Fitting a nanobody to a helix and strand edge of an acetyltransferase

A protein surface that mixes hydrocarbon with polar groups poses a double problem: a binder must cover the nonpolar parts while compensating the polar ones for the water it displaces. The site considered here, on the [ribosomal protein bS18]-alanine N-acetyltransferase of Alcaligenaceae, sets the alanines, leucine and glutamines of a helix beside a strand edge. The binder is a nanobody. All structures and binding effects described are predicted by computation, and none is measured in the laboratory.

Target sequence: MIASSIHLRAMTTADFPAVAAIESQVQTHPWTEQNFRDSYLGFHTMMVSEIAQKVVGFQVLMFGPDEAELLLIGVHPTYQQQGIGRQLLIAAEALAQQKQREAMLLEVRVSNTVAQHFYQRLGYEQVGRRKAYYPTLGGVREDALLFRKALAVPLEDH

Starting nanobody: EVQLVESGGGQVETGGSLRLSCQASGSTPAIQWMAWFRQRPGKEREFVATILMAVIFSTYGSSVKGRFTISRDNAKSTVYLQMNSLKPEDTAVYYCYARMVNSSSWGQGTQVTVSS

In silico complex, binder last:
Amino acid sequence: MIASSIHLRAMTTADFPAVAAIESQVQTHPWTEQNFRDSYLGFHTMMVSEIAQKVVGFQVLMFGPDEAELLLIGVHPTYQQQGIGRQLLIAAEALAQQKQREAMLLEVRVSNTVAQHFYQRLGYEQVGRRKAYYPTLGGVREDALLFRKALAVPLEDH
Amino acid sequence: EVQLVESGGGQVETGGSLRLSCQASGSTPAIQWMAWFRQRPGKEREFVATILMAVIFSTYGSSVKGRFTISRDNAKSTVYLQMNSLKPEDTAVYYCYARMVNSSSWGQGTQVTVSS
């Protein structure tokens, strides 16, 4: 059995079936393969995590002019609670800081307290709320909480 | 607090190689990733390379990709920058950087000078 090192790499179009399958297992309103293709063609930064060359997680990151936004993150249920989500988020933050973005933004459903606590432990703070942002199964839309983490920038006045 | 000490800088001829080291020390939260930045004469500090400490992932600035390699030795709390095919434009002060969850640290810098 191969040692369980986690590898992160750029997502390719060959990954879309595996990524969409993971997404469908972890979201009530999952992105489709076409949604991933649209992000890819839109030049979003898309990454996968692998263990033993098997795709086990993914993320989609968008760069605004001053801030970056984590659009989507997912980890295969079998591989959850092994730090993969944390490492994907750390990689997104490193990339954003490399590109001199001032902060990382993300949204989370008000009902998803597990994810809220996860982000808070990683230094994110709630900075807003967007009414009726997410669809739900009952037809009533759910609010999103907006979370933000300031990223350290290089010193310029040495 | 994390303290970073760079070493391995110096003078080298065009086409030569150098290897920088950055050793982290101190009682601090785990380092999430480390990086090299550089400041060329009269320029702003710019990104060179990043490495994550817990997974296999590294990135490079476009001007150094293919010539520089970042690596780590977690047992020694050290990252390295192997610089090959050096050019006069690589002359700079090279700074080590470390990121923790809620804090970061910079090294003092090490001078690299590439002569023709």

Residues are numbered sequentially along each chain, without an antibody scheme. In the starting model, Ile56 of the binder's CDR2 loop makes backbone hydrogen bonds with target Ile6 and Leu8. All three CDR loops meet the target helix between Gln87 and Gln98. This nanobody is the first working design.

1. The first candidate has asparagine in place of Thr59, a CDR2 residue hydrogen-bonded to target Gln98. If the binder takes on this edit, its engagement with the target is expected to be impaired. Asn59 keeps the bond, but the pose shifts and binder Phe57 loses target Ala91, suggesting that the bond alone does not secure the fit.

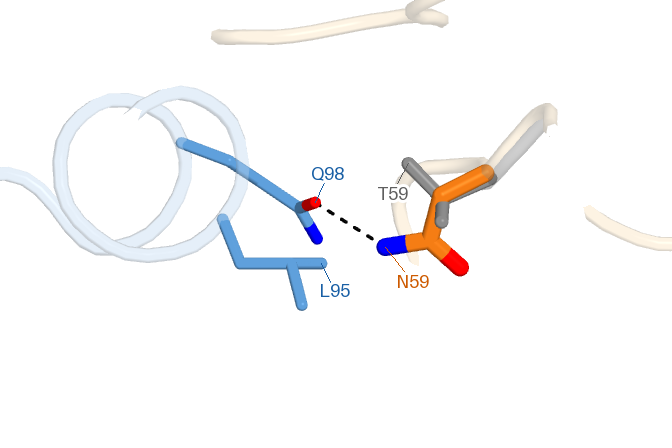
Asparagine (orange) in place of Thr59 (gray), with target Leu95 and Gln98 (blue). Here and below, any dashes link polar atoms that lie close in one sampled model; some don't hold up in repeat predictions, and the text doesn't count them.

2. Phenylalanine in place of Thr59 removes the hydroxyl that bonds to target Gln98. This candidate enters as a predicted improvement on the working design, and the edit is kept. The ring lies against target Ala94, Leu95 and Gln98, while the binder's framework gains contacts with target Pro154 and His158. Covering this largely nonpolar stretch of helix is probably worth more than the hydrogen bond.

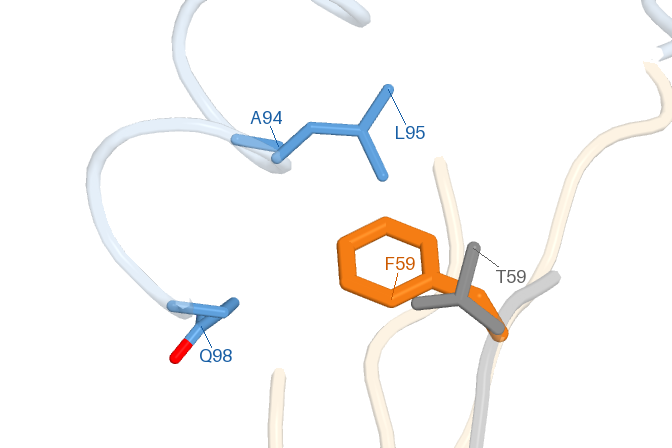
Phenylalanine in place of Thr59, with target Ala94, Leu95 and Gln98.

3. Alanine in place of Phe57 removes a CDR2 ring that rests on target Leu8, Met47, Ala91 and Leu95. The resulting binder is predicted to be far weaker than the working design. Ala57 reaches only Leu8, and binder Phe59 exchanges target Ala94 and Gln98 for Met47. The ring at 57 appears both to fill a hydrophobic patch and to position its neighbour.

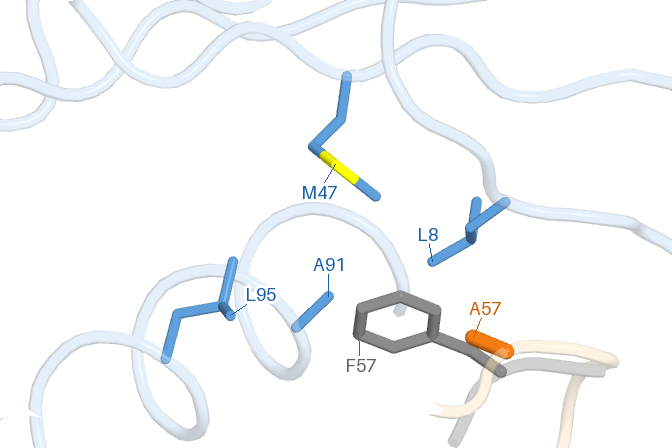
Alanine in place of Phe57, with target Leu8, Met47, Ala91 and Leu95.

4. This candidate combines phenylalanine in place of Leu52, a CDR2 residue touching target Ile90 and Ala91, with aspartate in place of Phe57 on the hydrophobic patch. The computed verdict is much worse binding. The nanobody adopts another pose, with Phe52 on target Met62, Phe63 and Gly64, and Asp57 on target Pro65. The cost of burying a carboxylate may displace it, although crowding at 52 could contribute.

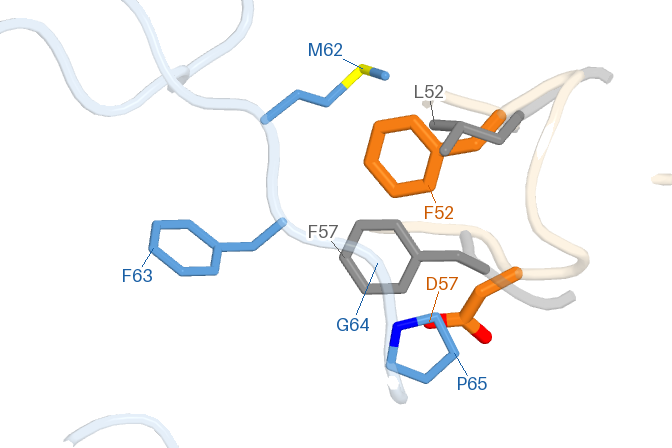
Phenylalanine and aspartate in place of Leu52 and Phe57, with the old binder laid onto the new pose beside target Met62 to Pro65.

5. Methionine in place of both Leu52 and Phe57 offers flexible chains to the same nonpolar surface around target Ala91. Between this candidate and the working design, the predicted advantage lies with the working design. Met52 keeps the leucine's partners, but Met57 loses target Ala91 and Leu95, and hydrogen bonds to target Lys149 and Pro154 disappear elsewhere. Shape seems to matter as well as hydrophobicity.

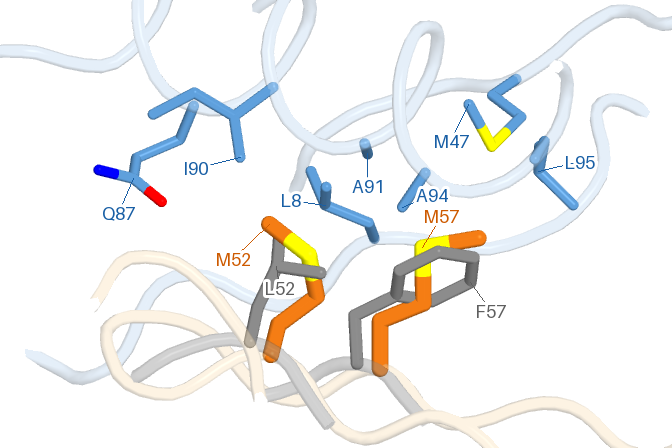
Methionine in place of Leu52 and Phe57, with target Leu8, Met47, Ile90, Ala91 and Leu95.

6. Histidine in place of Tyr97 shortens a CDR3 residue that lies against target Gln97 and hydrogen-bonds to it. With this edit, engagement is expected to be roughly preserved, and the working design retains tyrosine. His97 touches target Val153 instead, so the bond is perhaps dispensable or offset by the new contact.

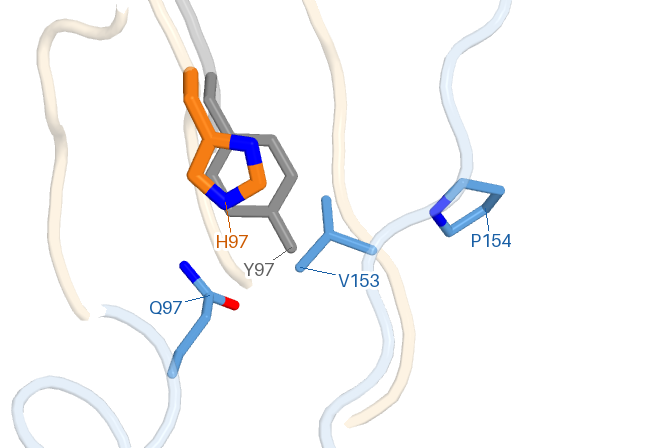
Histidine in place of Tyr97, with target Gln97, Val153 and Pro154.

7. Valine in place of Phe57, on the hydrophobic patch, accompanies phenylalanine in place of Ser104, a CDR3 residue grazing target Pro154. The pair registers as a large predicted regression. Phe104 settles against that proline, but Val57 retains only target Leu8. The resemblance to alanine at 57 points to the missing ring, though the edits are not separated.

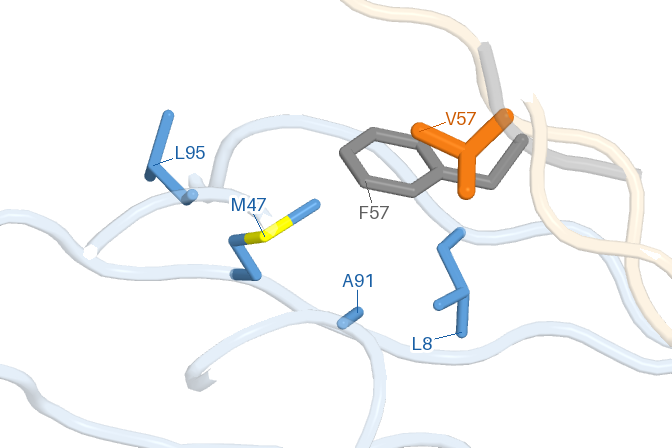
Valine in place of Phe57, with target Leu8, Met47, Ala91 and Leu95.

8. Histidine in place of Leu52 and arginine in place of Tyr97 alter the residues that meet target Ile90, Ala91 and Gln97. This binder is modelled as far weaker than the working design. No reliable placement emerges, so contacts cannot explain the result. A polar ring on nonpolar surface and an added positive charge are both plausible causes.

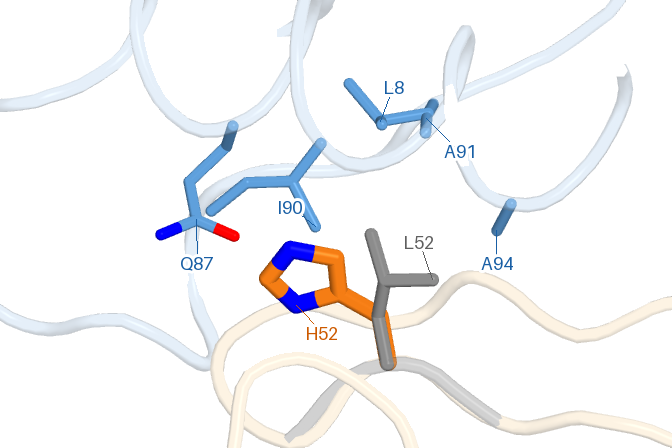
Histidine in place of Leu52, laid onto the earlier pose near target Gln87, Ile90 and Ala91.

9. Glutamine in place of Trp33 removes a CDR1 ring from target Ala94 and Gln97, while asparagine in place of Thr50 changes a CDR2 residue that brushes target Ala94 and Gln98. The computed verdict is worse binding. Gln33 still touches Ala94 and hydrogen-bonds to Gln97, and Asn50 remains marginal. The new bond may not repay the lost aromatic surface, but either edit could be responsible.

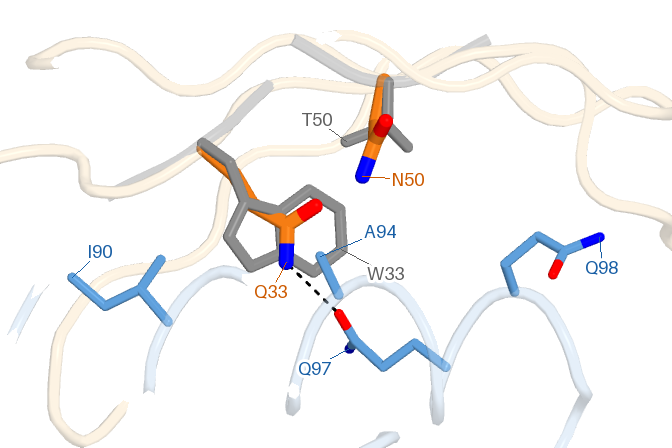
Glutamine and asparagine in place of Trp33 and Thr50, with target Ile90, Ala94, Gln97 and Gln98.

10. Glutamate in place of Ser104 puts a negative charge where the binder skims target Pro154. Against the working design, the predicted advantage goes to the candidate, and the edit is kept. Glu104 only grazes target Gln97 and Val153. Binder Trp33 gains target Ile90 and Glu93, while the framework contacts acquired with Phe59 are lost. The glutamate's own contacts do not explain the gain, which may be indirect.

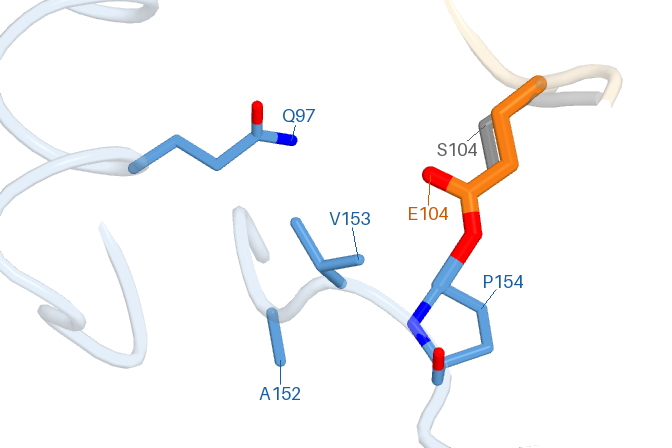
Glutamate in place of Ser104, with target Gln97, Ala152, Val153 and Pro154.

11. Arginine in place of Phe57 brings a long, charged chain to where the ring meets target Leu8, Met47, Ala91 and Leu95. If the binder takes it on, engagement is expected to be severely impaired. The complex cannot be modelled with confidence, probably because this patch offers nothing to compensate a buried charge.

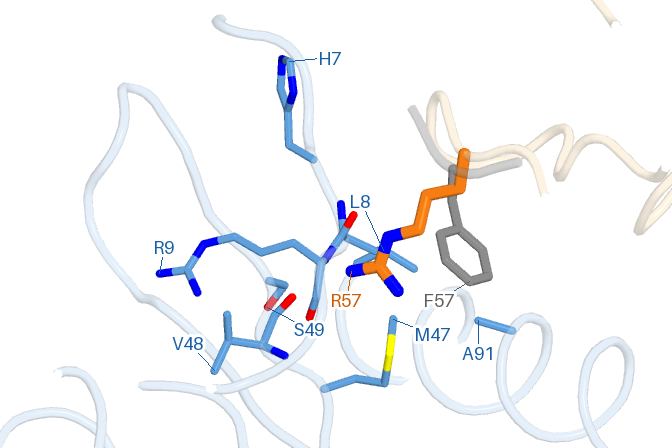
Arginine in place of Phe57, laid onto the earlier pose near target Leu8, Met47 and Ala91.

12. Isoleucine in place of Gln32, which touches target Ile90 from CDR1, is paired with tyrosine in place of Glu104, at the fringe of target Gln97 and Val153. The candidate enters as a predicted regression. Ile32 keeps Ile90 and Tyr104 rests on target Ala152, but binder Trp33 loses target Ile90 and Glu93. Since those contacts arrived with the glutamate, its removal may be the cause, though this pair cannot establish that.

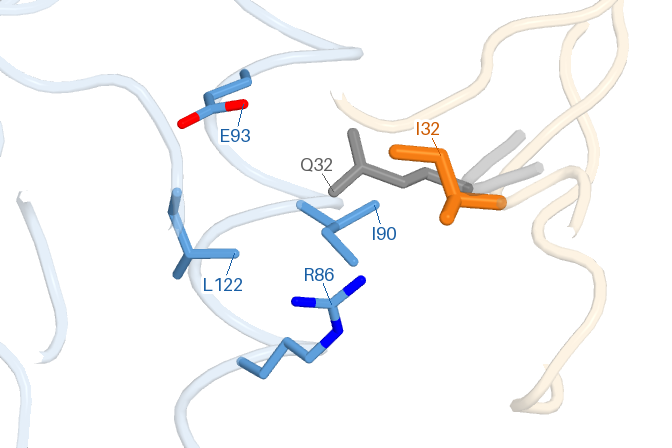
Isoleucine in place of Gln32, with target Arg86, Ile90, Glu93 and Leu122.

13. Phenylalanine in place of Leu52 now accompanies glutamine in place of Phe57, changing residues that both contact target Ala91. The binder is predicted to be far weaker than the working design and has no dependable pose. Glutamine is neutral, so buried charge cannot be the explanation; polarity at 57, bulk at 52 or both may be.

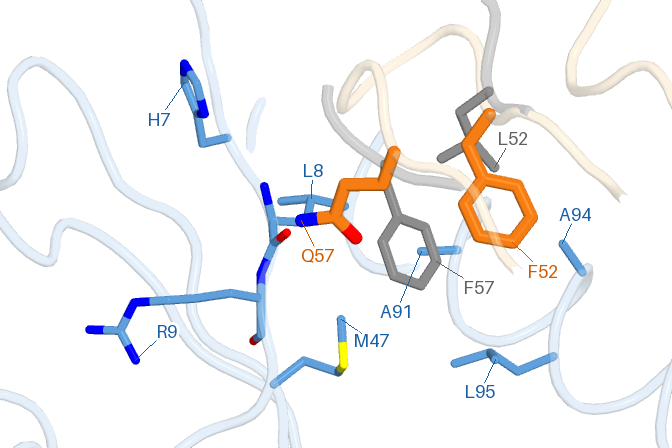
Phenylalanine and glutamine in place of Leu52 and Phe57, laid onto the earlier pose near target Leu8, Met47, Ala91 and Leu95.

14. Tyrosine in place of Trp33 changes the ring lying on target Ile90, Glu93, Ala94 and Gln97, and valine in place of Arg99 removes a CDR3 charge near target Lys149. The computed verdict is improved binding, and both edits are kept. Tyr33 covers Ala94 and Gln97 and hydrogen-bonds to the latter, which Val99 scarcely reaches. Binder Phe37 and Trp106 gain target Pro154. Relief of repulsion between positive charges and a ring that also bonds are both credible reasons, and neither is isolated.

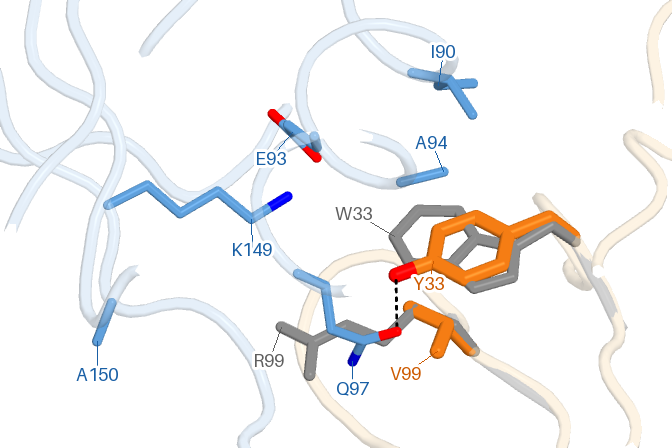
Tyrosine and valine in place of Trp33 and Arg99, with target Ala94, Gln97 and Lys149.

15. Tyrosine in place of Glu104 is now made alone, where the glutamate lightly touches target Ala152. The predicted advantage lies with the working design, by a wide margin. Tyr104 makes fuller contact with Ala152, so lost packing does not explain the result. The glutamate's charge or its ease of hydration may be what suits this position.

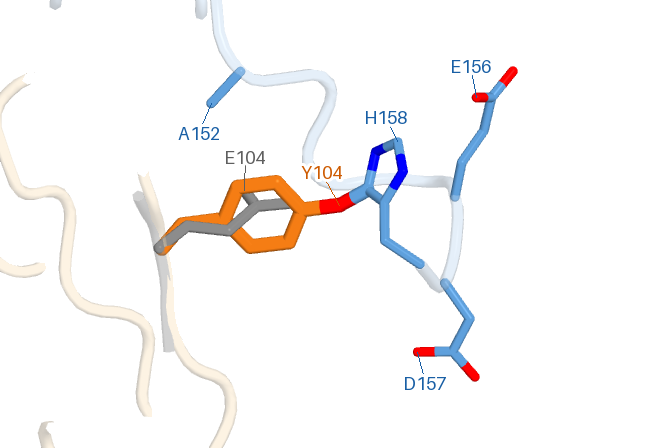
Tyrosine in place of Glu104, with target Ala152, Glu156, Asp157 and His158.

The best design is candidate 14, which carries Tyr33, Phe59, Val99 and Glu104. Its interface is modelled with confidence, and it is predicted to bind far better than the starting nanobody.

Final nanobody: EVQLVESGGGQVETGGSLRLSCQASGSTPAIQYMAWFRQRPGKEREFVATILMAVIFSFYGSSVKGRFTISRDNAKSTVYLQMNSLKPEDTAVYYCYAVMVNSESWGQGTQVTVSS

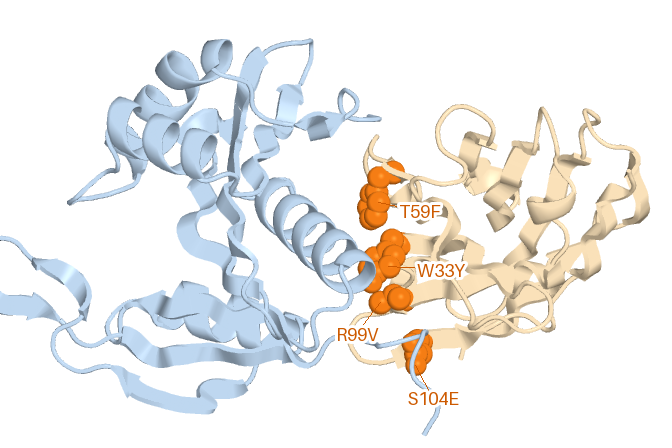
The final complex, with the target in pale blue, the binder in pale orange and the side chains that differ from the start as orange spheres.

The predictions favor a binder whose CDR2 pairs with the target's strand edge and lays nonpolar side chains over the adjacent surface. Binder Phe57 is the clearest requirement, since every candidate lacking it fares worse. Position 59 prefers phenylalanine to threonine or asparagine, and leucine is the prudent choice at 52, although it is never edited alone.

Around this core, the predictions favor tyrosine at binder position 33 together with valine at 99, and glutamate over serine or tyrosine at 104, while 97 accepts tyrosine or histidine. They argue against small or charged side chains on the target patch formed by Leu8, Met47, Ala91 and Leu95 and, more tentatively, against positive charge beside target Lys149.